The starting design was a nanobody set against a phosphoesterase from Eubacteriales, or possibly one domain of that enzyme.

Target sequence: MAKYIVFSDSHGKNDRMYDIIRKNQDQIDGLFHLGDVGDAAEDLSLMVKGPVYMVRGNCDTYSKLHTENVFRLHGHRVAMTHGHNQHVERGVDILKYWALQNEADVVLYGHTHAPFVEQSSQMTILNPGSISRPRQSGFECTYAWMEFLPNGEISIEIVKLPK

Starting nanobody sequence: QVQLVESGGGVVQAGGSLRLSCAASGSDFRIEIMAWYRQAPGNVRRLVAAINMGTGRTNYEDSVRGRFTISRDNAENTVSLQMNSLKPEDTAIYYCNVKASRTGKDALGFSWGQGTQVTVSS

Structure prediction before any mutation:
Amino acid sequence: MAKYIVFSDSHGKNDRMYDIIRKNQDQIDGLFHLGDVGDAAEDLSLMVKGPVYMVRGNCDTYSKLHTENVFRLHGHRVAMTHGHNQHVERGVDILKYWALQNEADVVLYGHTHAPFVEQSSQMTILNPGSISRPRQSGFECTYAWMEFLPNGEISIEIVKLPK
Amino acid sequence: QVQLVESGGGVVQAGGSLRLSCAASGSDFRIEIMAWYRQAPGNVRRLVAAINMGTGRTNYEDSVRGRFTISRDNAENTVSLQMNSLKPEDTAIYYCNVKASRTGKDALGFSWGQGTQVTVSS
């Protein structure tokens, strides 16, 4: 169906993210960036052949990007947020409530700099972690692949960058 | 919906030049990015060059940097690709791509042209 590359929290350290995009151009049907995109926003839109979805992070002070976005994609209702307004540093409970208010079954967020995946019959939740400034144990930079499958399922892979 | 009209393809000898053009039209969209992609036989479409229509910032595939130049005409919503020092490996169908925004959305939608053939003979 369609395969999306998912980044977050690049904070101006863009070289590895750009290299990943260039090397995987054939597999990328679209791109998500879940905030704190810094000066990369314009470049990301220039680098992929398909749609580019971005939200404003808490460090993107002067960005014209919206803080949240909700839309239909491949038969799903996707809600995007950086997550700082849903207090995701304290867990995902507020985020889940927010997603249910928007009738979303796919929720994408960032902010914590730590990857997170939760999939149930009702909802898929994904944080790709930080491509440049990881905070989880091991301190590996991460990104994600999200694939919308023909049967309506969503496949998620967190990819760890080598040190 | 954004409509695209491409022109300028053809056959040229190695070392020669061609200029591609793509004009975008449509209502209720702001044209943000225009780009050229190319597809050689047996391969997928790959980026050649892209330009931000507002700022003029560009991105080029490494193999064309220094040989190809993308340029914009905002008055006509037109992008051009000047292709110099053409090589046989530049032979492909070249597709215009546009990314546009709609009111109330941060996401960019996209449209493709029908493609124009460029053939570089040795």

Residues are numbered sequentially along each chain, not by an antibody convention. All structures and outcomes here were computed, and no affinity was measured.

The nanobody used framework residues as well as its loops. Its CDR2 lay against a target helix, where binder N52 and T55 hydrogen-bonded to target E42 and binder R57 formed a salt bridge with target D43. Binder I33, A50, R57 and N59 gathered around target L46. Framework Y37 and W112 rested against target K49, and framework R46 paired with target D26. From CDR3, K99 hydrogen-bonded to the backbone of target V48, while D106, A107 and F110 reached target H66, Y53 and the G50–P51 loop, respectively.

## Variant 1: position 32

E32→N, in CDR1, came out behind the starting design in the prediction. The change removed a negative charge and shortened the side chain, but neither residue made a lasting contact with the target, so the interface offers no explanation. The starting sequence remained the working design.

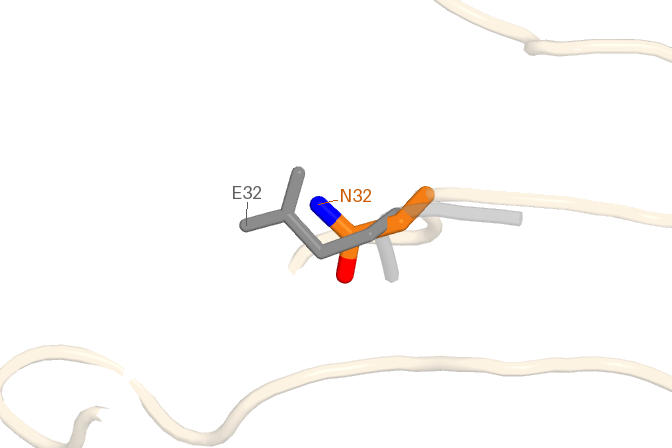
E32→N, with no target residue near enough to draw; close-ups show the old side chain in gray, the new one in orange and target residues in blue. Dashes in these pictures mark polar contacts in a single prediction; the discussion ignores those that don't recur across predictions.

## Variant 2: positions 52 and 104

N52→Y in CDR2 and G104→S in CDR3 were together predicted to destabilize the complex greatly. Binder N52 had sat against target E42 and hydrogen-bonded to it, whereas G104 had only grazed target H66. The variant could not be placed with confidence, leaving its new contacts unknown. A tyrosine ring may have been too bulky beside the helix, but this pair could not separate that effect from the serine's. Neither change was kept.

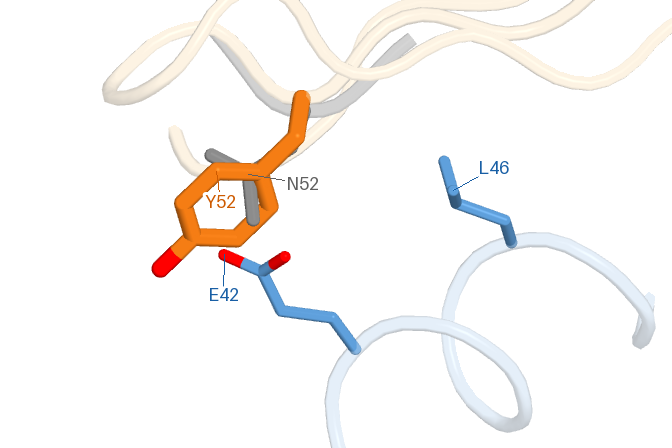
N52→Y beside target E42 and L46.

## Variant 3: positions 55 and 106

The variant with T55→Y in CDR2 and D106→N in CDR3 came out far behind in the prediction. Both original residues had made hydrogen bonds, binder T55 to target E42 and binder D106 to target H66. No reliable pose emerged. Tyrosine holds its hydroxyl much farther from the backbone than threonine does, and asparagine lacks aspartate's charge, so either could have mattered. Both were dropped.

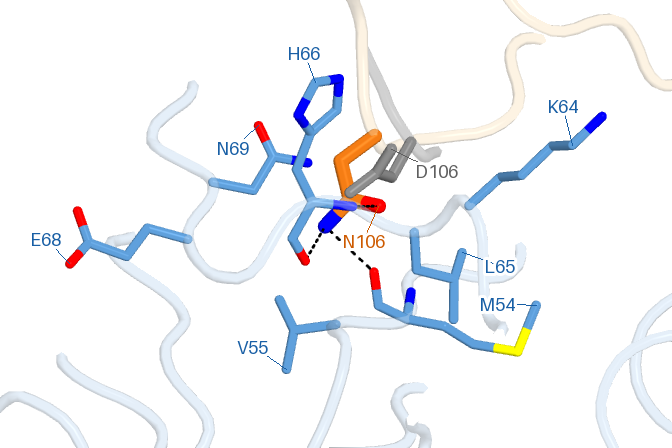
D106→N among target residues including M54, L65, H66 and N69.

## Variant 4: positions 58 and 107

T58→S in CDR2, paired with A107→G in CDR3, was predicted to destabilize the complex. Each change removed a methyl group. Binder position 58 lost its faint contact with target L46, and position 107 gave up its packing against target Y53, merely brushing target N69 instead. Reduced nonpolar contact and a floppier CDR3 are plausible causes, though neither was isolated. The working design stayed as it was.

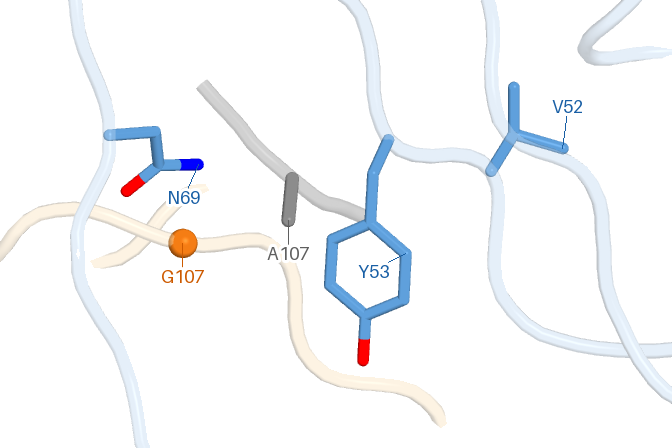
A107→G with target V52, Y53 and N69.

## Variant 5: positions 51 and 55

With I51→P and T55→I, both in CDR2, the variant fell far behind in the prediction. Binder I51 had hardly touched target L46, but proline restricts the backbone and could have distorted the loop. Isoleucine at 55 lacked the hydroxyl with which threonine could bond to target E42. These remain inferences, since the variant's placement was uncertain, and the pair was discarded.

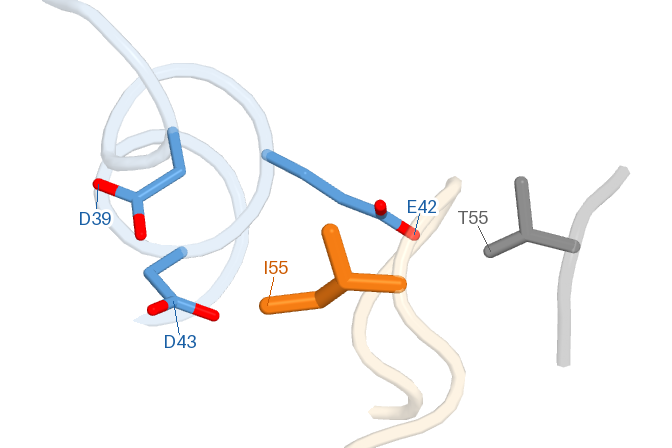
T55→I near target D39, E42 and D43, with the variant laid onto the earlier design's pose.

## Variant 6: position 110

F110→V, in CDR3, was predicted to stabilize the complex greatly. Valine lay against target G50 and P51, just as phenylalanine had, while binder N59 lost its packing against target L46. Those contacts alone do not account for the gain. Possibly a compact, branched side chain fitted this turn of the target more comfortably than a large ring. The variant became the working design.

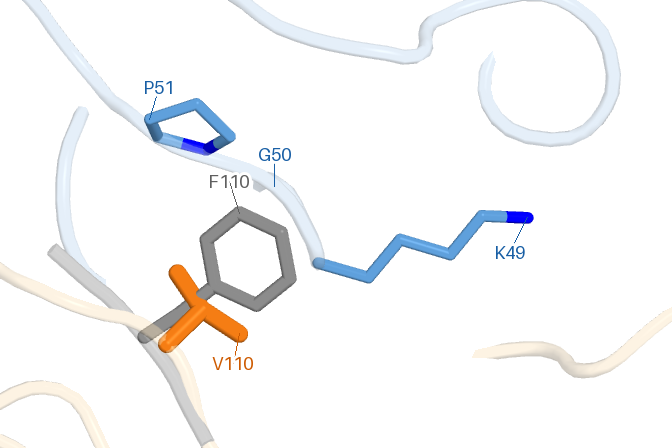
F110→V against target K49, G50 and P51.

## Variant 7: positions 52 and 108

N52→S in CDR2 and L108→I in CDR3 together came out ahead of the working design in the prediction. Binder S52 preserved both the hydrogen bond and the packing with target E42, using a smaller side chain. Binder L108 had only skimmed target P51, and I108 had no consistent partner in this pose. Serine may have fitted the space beside the helix more easily, but the credit belongs to the pair. Both changes were carried forward.

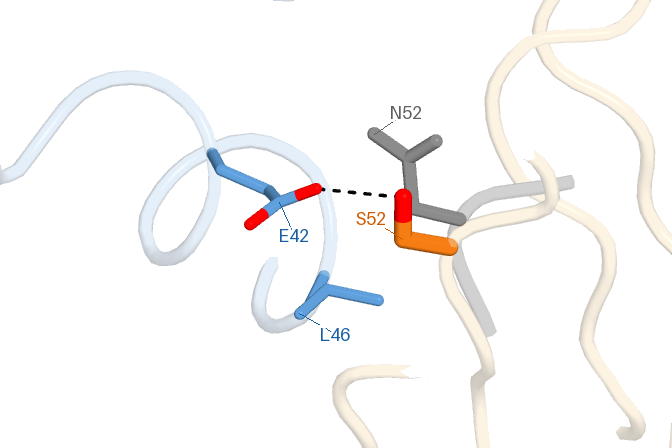
N52→S beside target E42 and L46.

## Variant 8: positions 29 and 106

Combining F29→Y in CDR1 with D106→G in CDR3 was predicted to stabilize the complex. Position 29 made no sustained target contact before or after. Glycine at 106 gave up the hydrogen bond to target H66 and only lightly touched target V52, M54 and L65.

Around it, however, backbone-to-backbone hydrogen bonds appeared, joining binder G104 to target H66, binder K105 to target M54 and binder A107 to target V52. Binder N97 lost its bond to the backbone of target K49. Glycine can adopt backbone angles that other residues resist, and may have let CDR3 settle along the target's strand, although a contribution from Y29 cannot be excluded. Both changes entered the working design.

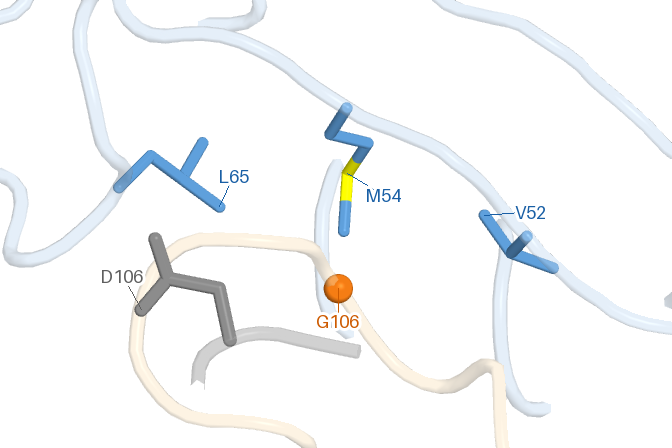
D106→G with target V52, M54 and L65, with the old binder laid onto the new pose.

## Variant 9: position 103

T103→Y, in CDR3, came out about level with the working design in the prediction. Where threonine had just grazed target H66, the new residue hydrogen-bonded to it through the binder's backbone. The ring itself found no partner, which may be why the larger side chain brought no benefit. T103 was retained.

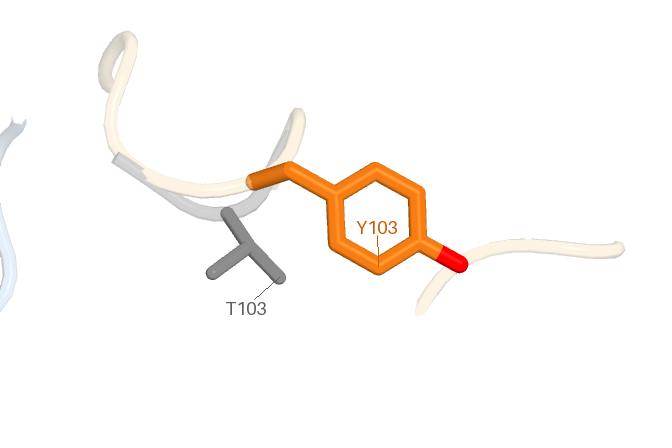
T103→Y, with no target residue close enough to be drawn.

## Variant 10: positions 33 and 104

The pairing of I33→M in CDR1 with G104→D in CDR3 finished behind in the prediction. The longer methionine kept isoleucine's contacts with target S45 and L46 and also reached target E42. Binder D104, however, lost glycine's backbone bond to target H66. The bonds from binder K105 and A107 to the target strand also vanished, as did one from binder N59 to the backbone of target L46. A side chain at 104 may have disturbed the loop's shape, though methionine could share the blame. Neither was adopted.

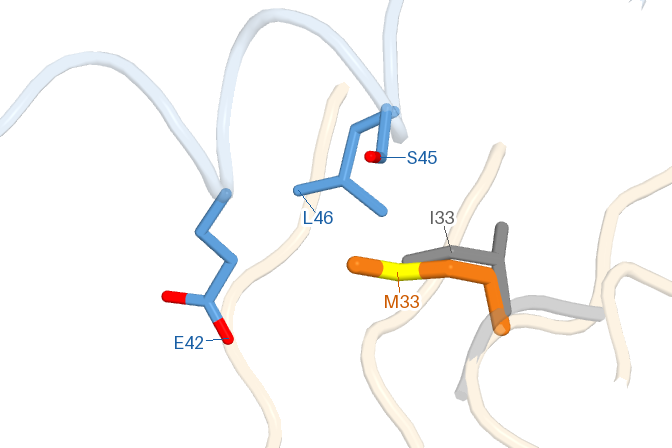
I33→M against target E42, S45 and L46.

## Variant 11: position 99

A large destabilization of the complex was predicted for K99→P, in CDR3. In the working design, binder K99 hydrogen-bonded to the backbones of target S45 and V48, at the end of the helix, where exposed carbonyl oxygens suit a positive amine. Proline has no such donor and also constrains the chain, either of which might explain why no trustworthy pose was found. Lysine stayed.

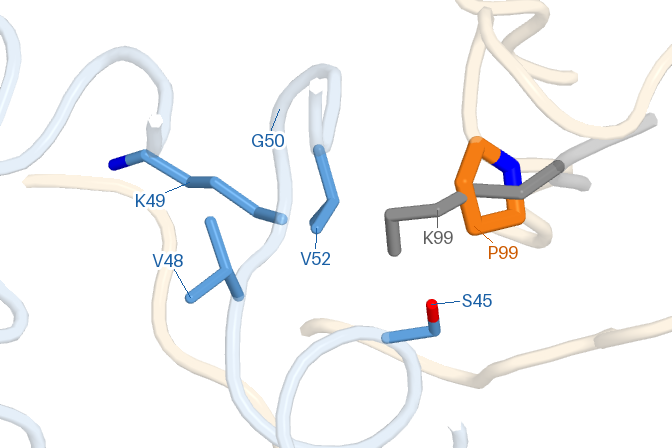
K99→P near target S45, V48 and K49, with the variant laid onto the earlier design's pose.

## Variant 12: position 52

S52→Y, in CDR2, left the variant far behind in the prediction. Tyrosine still touched target E42 but no longer hydrogen-bonded to it. Binder T55 lost its packing on E42, binder L47 lost its backbone bond to target Q25, and binder N59 traded its hydrogen bond to target L46 for packing. Made alone this time, the tyrosine change suggested that a bulky ring here displaces neighboring contacts, in keeping with variant 2. Serine was kept.

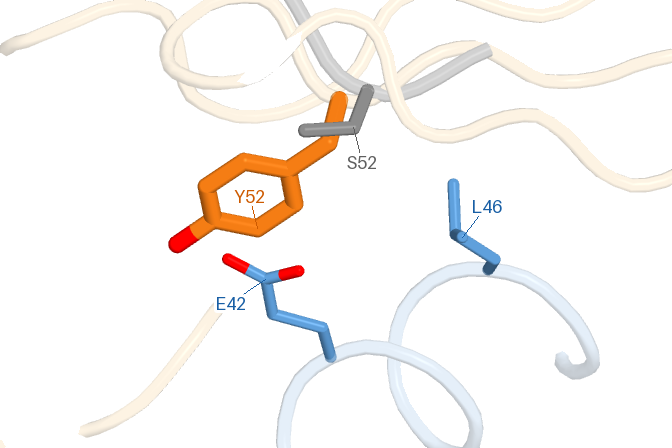
S52→Y beside target E42 and L46.

## Variant 13: position 99

K99→H, in CDR3, was predicted to destabilize the complex severely. Histidine retained the hydrogen bond to the backbone of target V48 but not the one to target S45. The backbone bonds made by binder G104, K105 and A107 disappeared as well. Together with the proline result, this suggests that lysine's reach and charge helped anchor CDR3, a job that the shorter, mostly neutral histidine did poorly. The working design was unchanged.

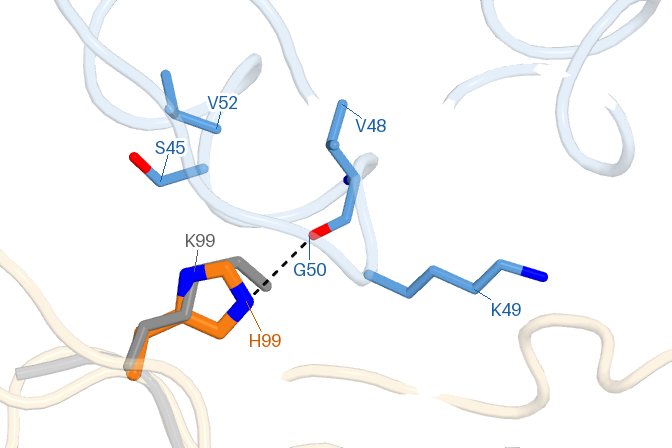
K99→H near target S45, V48 and K49.

## Variant 14: positions 50 and 104

A50→R in CDR2, together with G104→H in CDR3, came out far behind in the prediction. Binder A50 had fitted against target L46, and binder G104 had bonded to the backbone of target H66. The variant gave no dependable pose. A long, charged arginine may have crowded the leucine, while histidine may have hindered the loop, and their effects cannot be told apart. Both were set aside.

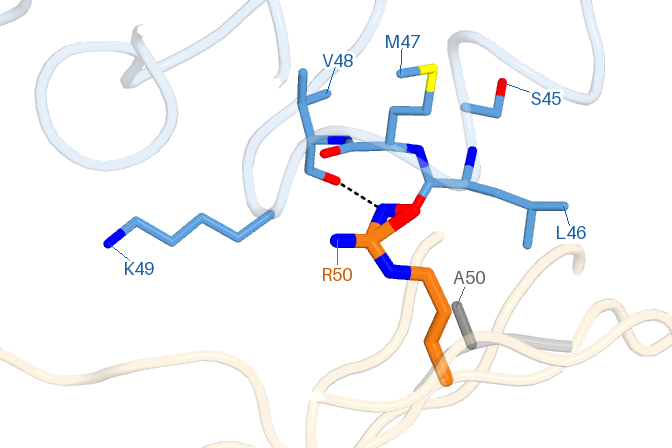
A50→R facing the target stretch from S45 to K49, including L46.

## Variant 15: positions 57 and 108

R57→L in CDR2 and the reversion I108→L in CDR3 were jointly predicted to destabilize the complex. Binder L57 still lay against target E42 and L46 but could not form arginine's salt bridge with target D43. Binder I108 had by now come to rest on target P51 and Y53, and leucine exchanged that packing for a backbone bond to target V52.

Binder N97 regained its bond to target K49, and binder K99 and A107 picked up packing on target V52 and Y53, respectively. Meanwhile, binder L47, G104 and K105 lost their backbone bonds. The missing salt bridge and the shifted CDR3 could each have contributed, and neither change was kept.

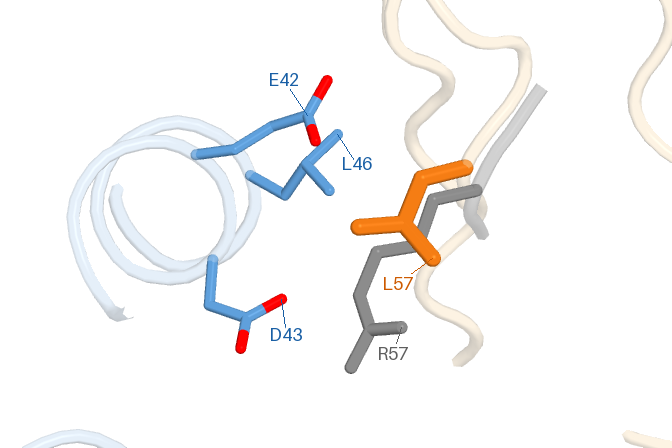
R57→L with target E42, D43 and L46.

## The final design and what the target favors

The best design overall was variant 8, carrying F29→Y, N52→S, D106→G, L108→I and F110→V. It came out far ahead of the start in the prediction, with a confidently modelled interface.

Final nanobody sequence: QVQLVESGGGVVQAGGSLRLSCAASGSDYRIEIMAWYRQAPGNVRRLVAAISMGTGRTNYEDSVRGRFTISRDNAENTVSLQMNSLKPEDTAIYYCNVKASRTGKGAIGVSWGQGTQVTVSS

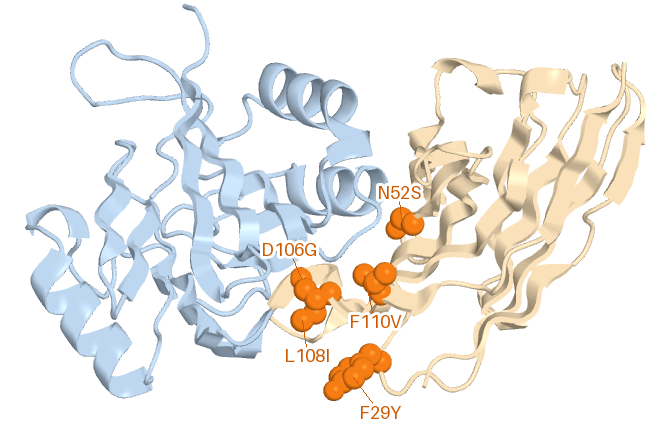
The final complex, with the target in pale blue, the binder in pale orange and side chains that differ from the start as orange spheres.

Along the target helix, the predictions favored small hydrogen-bonding residues at binder 52 and 55 facing target E42, arginine at 57 opposite target D43, and nonpolar I33 and A50 against target L46. Lysine at binder 99 suited the backbone of target S45 and V48. Framework Y37 and W112 at target K49, and framework R46 at target D26, persisted in the final interface but were never varied.

In CDR3, the predictions favored compact valine at 110 over target G50 and P51, isoleucine at 108 on target P51 and Y53, and glycines at 104 and 106 in a loop that paired its backbone with target V52, M54 and H66.

The clearest things to avoid, by these predictions, were an aromatic ring at binder 52 or 110 and the replacement of K99. Enlarging positions 50 or 104, or losing T55 or R57, also looked unfavorable, though that evidence came only from paired changes.